Designing a minibinder against XisI

The binder covers a patch of the bacterial protein XisI where two helices, a loop and part of a strand present a mixture of acidic, polar and hydrophobic side chains.

The target sequence: MNELEKYRSAIKVILTEYYEIANIQVTENREVEASDRLAFDETRDQYLWFRFGWEGKKQIKYIIMYLCIKNGKIWVETDATNFCVVDDLLSAGIPQSDIVLGFHHPSKRELTEFAIA

The starting binder, 85 residues long: MEELFREFRARLRERVERHGARLISAPYAQQPNLLGVAVKLRGEYHLVDMYYIENRYIIKIGDEVREFSSMKDAIDFIEERVLLQ

At the outset, binder R9 and R13 form salt bridges with target D87, and R13 also reaches target D88 and S91. Along the other target helix, binder R22 and K40 pair with E17, while binder I24, A38 and Y45 gather around target I21. Binder S25 hydrogen-bonds to target D88 and leads into a loop whose P27 rests on target F83.

All structures here are computed, and every effect comes from comparing predicted interfaces, with nothing measured. Each variant is built on the working design, the best so far, and its mutations are kept only if it does better.

1. What happens if Q30A trims a glutamine in the binder's loop? Predicted binding is unchanged. The glutamine only grazes target N82, and alanine finds no lasting partner, so there seems little to lose. Binder L47 picks up target Q25, but the starting sequence remains the working design.

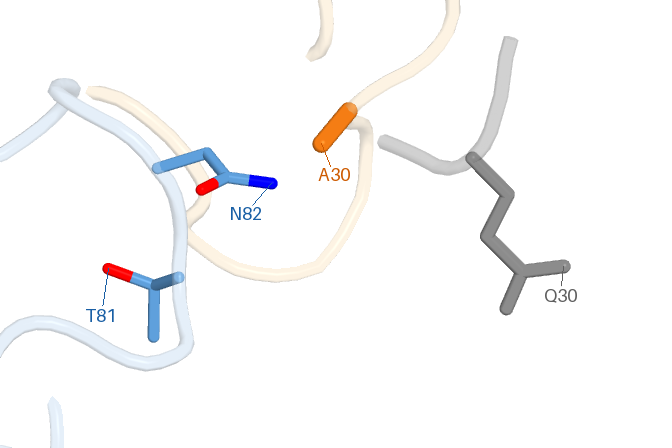
Q30A near target T81 and N82, with the old side chain gray, the new one orange and target residues blue. Here and below, any dashes link polar atoms that lie close in one sampled model; some don't hold up in repeat predictions, and the text doesn't count them.

2. How does the binder take I24D+S25N+A26I, at the end of its first strand? It is far less likely to bind, by the model, which cannot place it reliably. Binder I24 ordinarily lies against target E17, Y18 and I21, so aspartate would put a negative charge beside a glutamate and hydrophobic side chains. That is a plausible cause, though the three mutations are not separated.

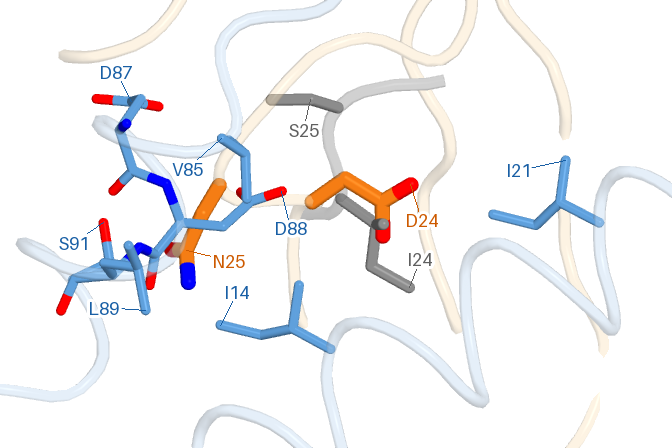
I24D and S25N, shown with target I14, I21, D87 and D88.

3. Does L35V, in the binder's second strand, matter? Yes, the modelled interface improves, and V35 enters the working design. Neither leucine nor valine keeps contact with the target, and binder R13 loses its salt bridge to target D87, so the contacts do not explain the gain.

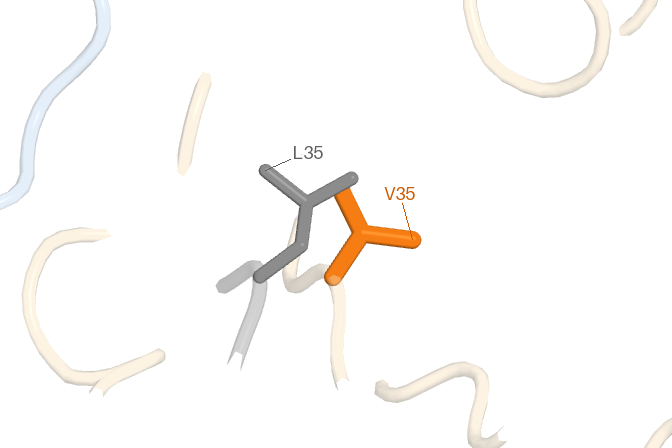
L35V, with no target residue near enough to draw.

4. What comes of Y28D+Y45Q+L47F? Predicted binding is sharply reduced, and no dependable complex emerges. Of the binder residues replaced, Y45 does the most, lying along target E17, E20, I21 and I24 and hydrogen-bonding to E20, while Y28 and L47 make only glancing contact. Losing the broad ring at 45 is the likeliest cost, though unproven.

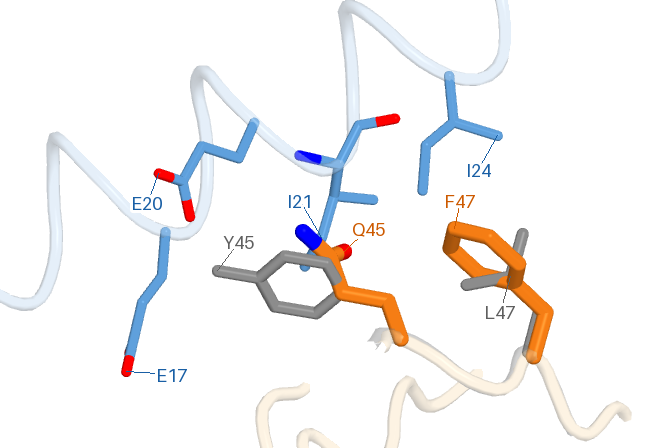
Y45Q and L47F beside target E17, E20, I21 and I24.

5. And if the binder carries L23Y+S25N+A29R? The predicted effect is positive, and all three are kept. Binder S25 bonds to target D88 and the backbone of C84; in a shifted pose, the longer N25 bonds to both D87 and D88. Binder R29 meets target Q25, while Y23, like the leucine, only brushes D88. Binder P27 moves from target F83 to Y18 and W49, and R13 regains D87, although binder R9 and K40 lose their salt bridges. The credit belongs to the set.

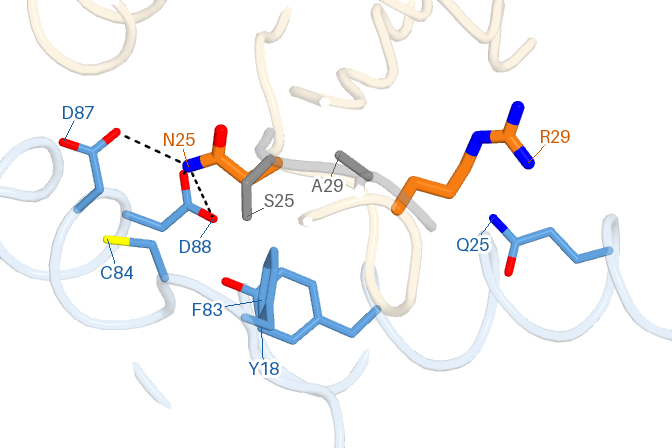
S25N and A29R with target Q25, C84, D87 and D88.

6. Would a larger ring in the binder's first helix, F8W, make a difference? The predicted effect is neutral, so F8 stays. Neither ring engages the target in any sustained way, which probably explains the indifference.

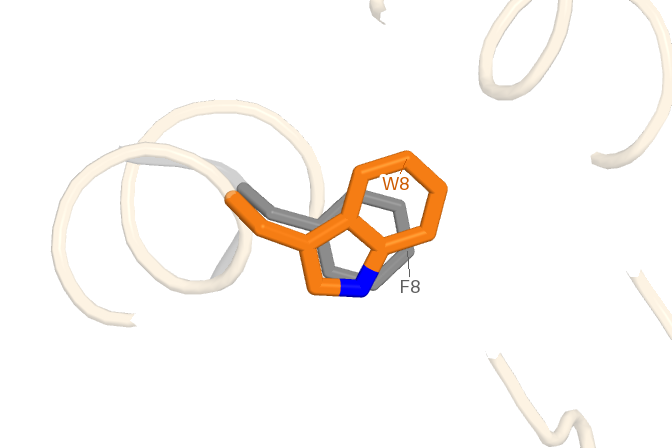
F8W, with no target residue within drawing range.

7. How does A26V+Y45I fare? It is computed to be strongly unfavorable. Binder V26 settles against target I21, but I45 holds only target I24, giving up the tyrosine's packing against E20 and I21 and its hydrogen bond to E20. Isoleucine is shorter and has no hydroxyl, which suggests that hydrophobicity alone is not enough here, though V26 may share the blame.

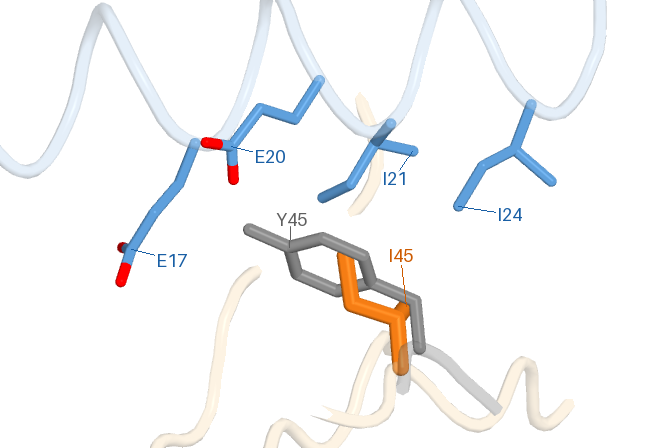
Y45I alongside target E17, E20, I21 and I24.

8. What does Y28R do by itself? Predicted binding is reduced. Binder Y28 leans on target W49 and T81, whereas arginine hydrogen-bonds to target Q25 and, through its backbone, to N82. The binder shifts, and its R13 loses target D87 and S91. These losses apparently outweigh the new contacts, which include a salt bridge from binder R6 to target D87.

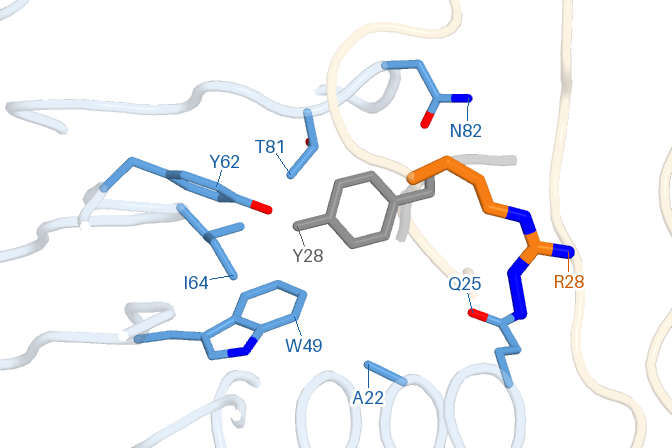
Y28R among target Q25, W49, T81 and N82.

9. Where does R29A+Q30K+V39I lead? The modelled interface deteriorates badly. Binder A29 lacks the arginine's contact with target Q25, position 30 trades target F83 for A80, and position 39 stays out of the interface. Binder R13 and N25 both let go of target D87, and Y28 leaves target W49, so the damage may spread beyond the mutated sites.

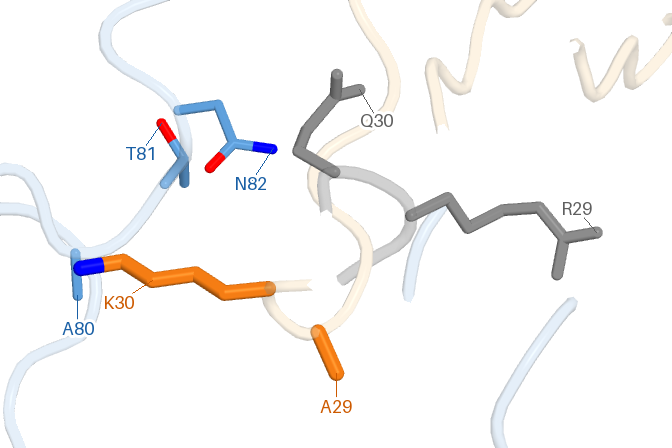
Q30K and R29A near target A80, T81 and N82.

10. What should we expect from R22K+P27L+Y45S? The predicted effect is strongly negative, and the binder's position becomes uncertain. Three well-connected binder residues change together: R22 pairs with target E17, P27 nestles among target Y18, I21, W49 and T81, and Y45 covers target E20, I21 and I24. Lysine keeps the charge, but leucine lacks proline's rigidity and serine lacks tyrosine's reach. Any of them could contribute.

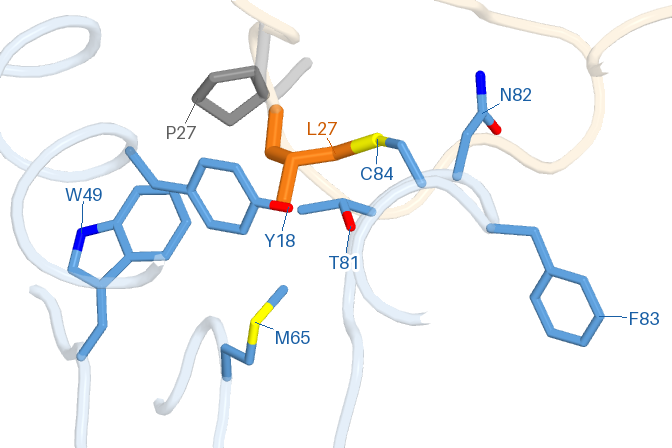
P27L with target Y18, W49, T81 and C84.

11. How does arginine at 28 behave in company, as A26N+Y28R+K72E? This variant is more likely to bind, by the model, and becomes the working design. Binder R28 gives up the tyrosine's contacts to lie on target A22 and pair with D36, despite target R51 nearby. Binder N26 fits against target I21 more fully than alanine, binder I24 gains target I14 and D88, and E72 makes no lasting contact. Since Y28R alone is unfavorable, one or both companions appear to make the difference.

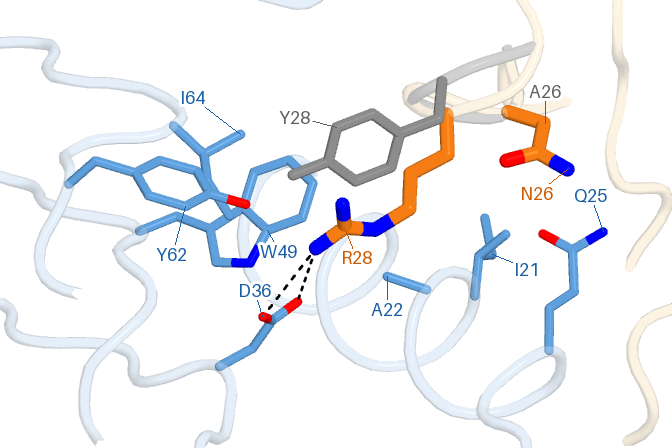
Y28R and A26N with target I21, A22, D36 and W49.

12. What follows from R13Y+I24L+A38T? Predicted binding is greatly reduced, with no trustworthy arrangement of the two chains. Tyrosine cannot reproduce the salt bridges from binder R13 to target D87 and D88. The other mutations reshape binder I24, which sits against target I14 and Y18, and enlarge binder A38 next to target I21. Lost charge and poorer fit are both possible causes.

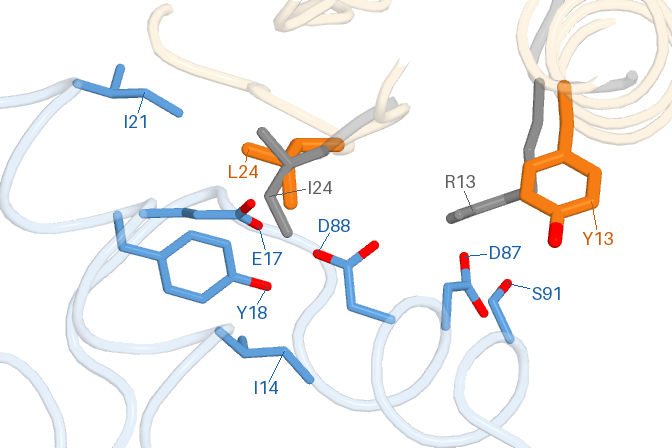
I24L and R13Y with target I14, Y18, D87 and D88.

13. What if the binder takes R22Y+P27M+K40Y? The combination is computed to be highly unfavorable, and the model settles on no convincing placement. It removes two positive charges near target E17, including the salt bridge from binder R22. It also puts flexible methionine where binder P27 meets target Y18, W49 and T81. Either change might be responsible.

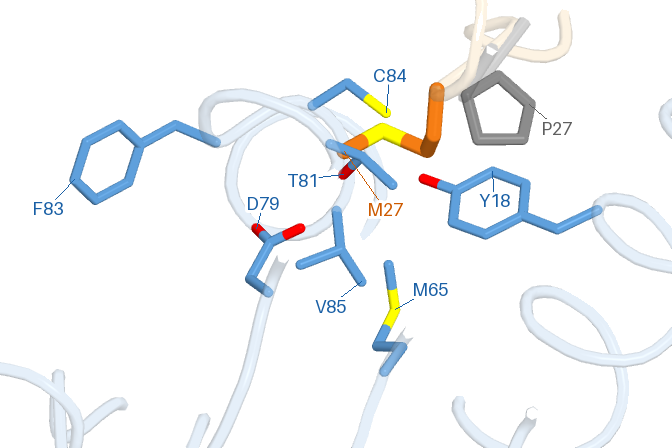
P27M near target Y18, M65, T81 and C84.

14. How about R22N+P27S+R28F? By the model, this binder is much less likely to bind, and its docking is unresolved. Neutral residues cannot keep the salt bridges from binder R22 to target E17 and from binder R28 to target D36, and serine offers less nonpolar surface than proline. Positions 22 and 27 again change together, so their shares cannot be told apart.

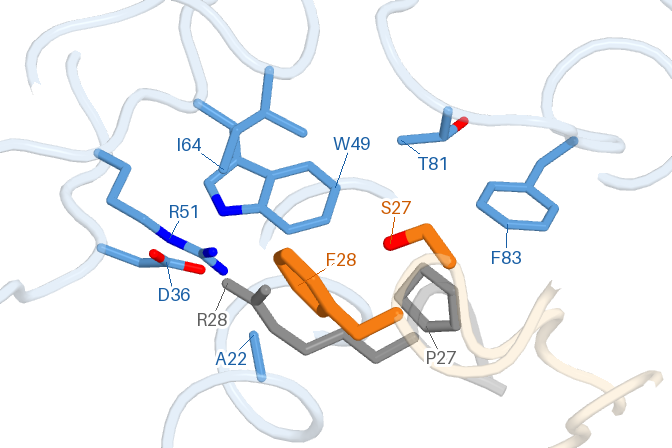
R28F and P27S with target D36, W49, R51 and T81.

15. Which way does R9H+L47Y move things? The modelled interface deteriorates severely. Binder position 9 loses only a faint contact with target D87, while position 47 switches from target Q25 to I21. Tyrosine may crowd a spot that binder N26 and A38 already cover, but such modest changes do not really explain so large a drop.

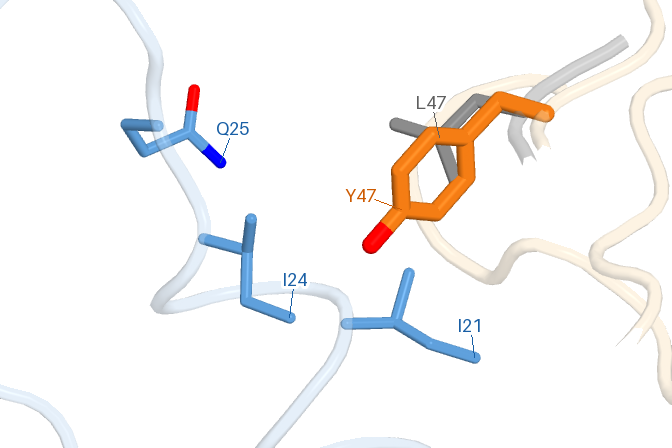
L47Y beside target I21, I24 and Q25.

16. What is the effect of N25F+Q30E? Predicted binding is steeply reduced. Binder F25 still touches target C84, but its ring cannot donate the asparagine's hydrogen bonds to D87 and D88. Binder E30 loses the glutamine's contact with C84, and binder R13 parts from D87. These target acids seem to prefer a polar partner, although the added glutamate may also hurt.

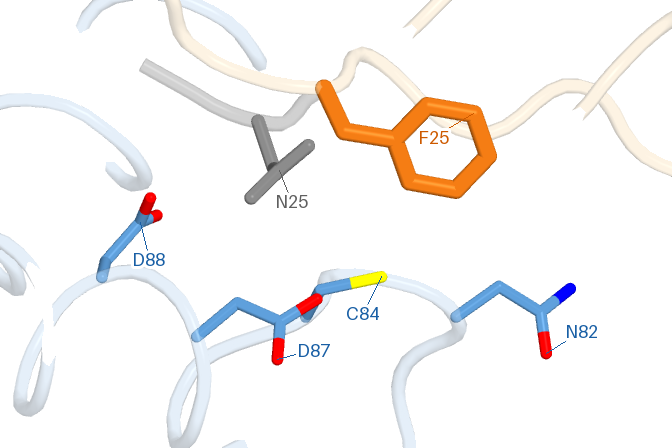
N25F with target N82, C84, D87 and D88.

17. How does the binder respond to E17K+Q30P? The pair is computed to be favorable and is carried forward. Binder P30 rests on target T81 in place of the glutamine's contact with C84. Around it, binder N26 hydrogen-bonds to target Q25, P27 gains target C84, and R28 leaves target A22, D36 and the like-charged R51 for a backbone bond with N82. Proline may steady this loop. Binder K17 has no stable contact, but its charge could suit the acidic surface, so neither earns sole credit.

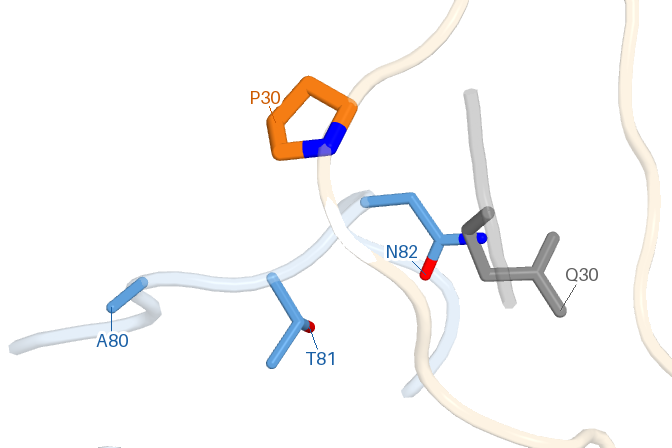
Q30P near target A80, T81 and N82.

18. What does R13Q+P27W bring? The predicted effect is large and negative. Binder Q13 keeps the hydrogen bond to target S91 but loses the salt bridges to D87 and D88. Binder W27 retains target C84 and gains a backbone bond to N82, yet abandons Y18, W49 and T81, perhaps because it is too bulky for the proline's niche. Both losses may count.

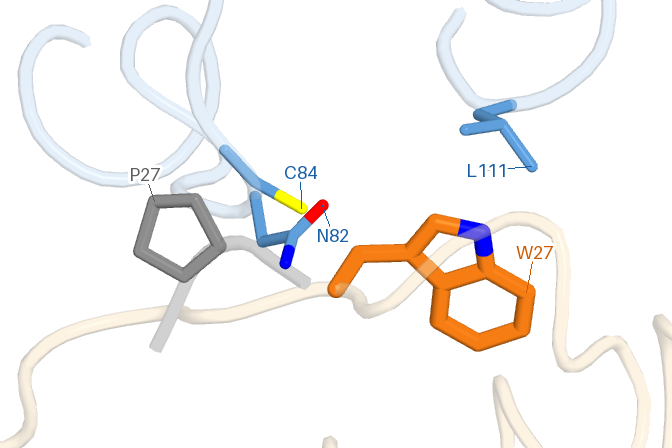
P27W with target N82, C84 and L111.

The best design overall is variant 17, which carries E17K+L23Y+S25N+A26N+Y28R+A29R+Q30P+L35V+K72E. Its predicted binding is greatly improved over the start, and its interface is modelled with confidence.

The final sequence: MEELFREFRARLRERVKRHGARYINNPRRPQPNLVGVAVKLRGEYHLVDMYYIENRYIIKIGDEVREFSSMEDAIDFIEERVLLQ

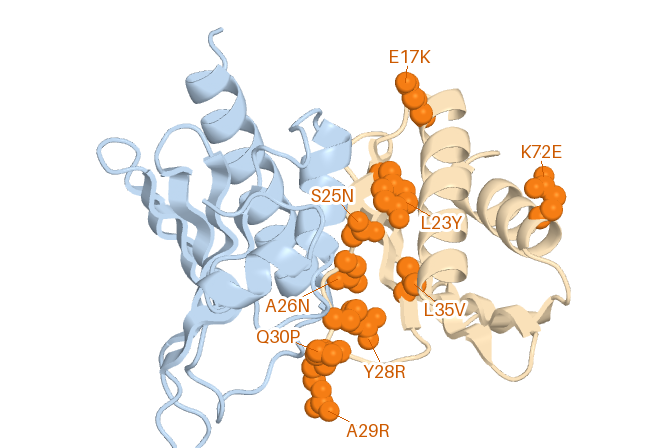
The whole final complex, with the target pale blue, the binder pale orange and side chains that differ from the start as orange spheres.

What, then, does XisI want from a binder? The predictions favor positive charges and hydrogen-bond donors facing its acids: binder R13 and N25 at target D87 and D88, and binder R22 at target E17. Between these, they favor closely fitted nonpolar residues, with binder I24 against target I14 and Y18, a small A38 against target I21, and a compact P27 among target Y18, W49, T81 and C84. Binder Y45 supplies both a ring and a hydroxyl along target E20, I21 and I24, with L47 beside it. In the binder's loop, the favored combination has N26 bonding to target Q25, the R28 backbone to target N82, and P30 on target T81.

The predictions disfavor variants that neutralize binder position 13 or 22, put an acid at 24, place an aromatic ring at 25 or 47, or replace P27 or Y45. These lessons come from combined mutations and remain inferences, and as Y28R shows, a mutation's predicted effect can depend on what changes with it.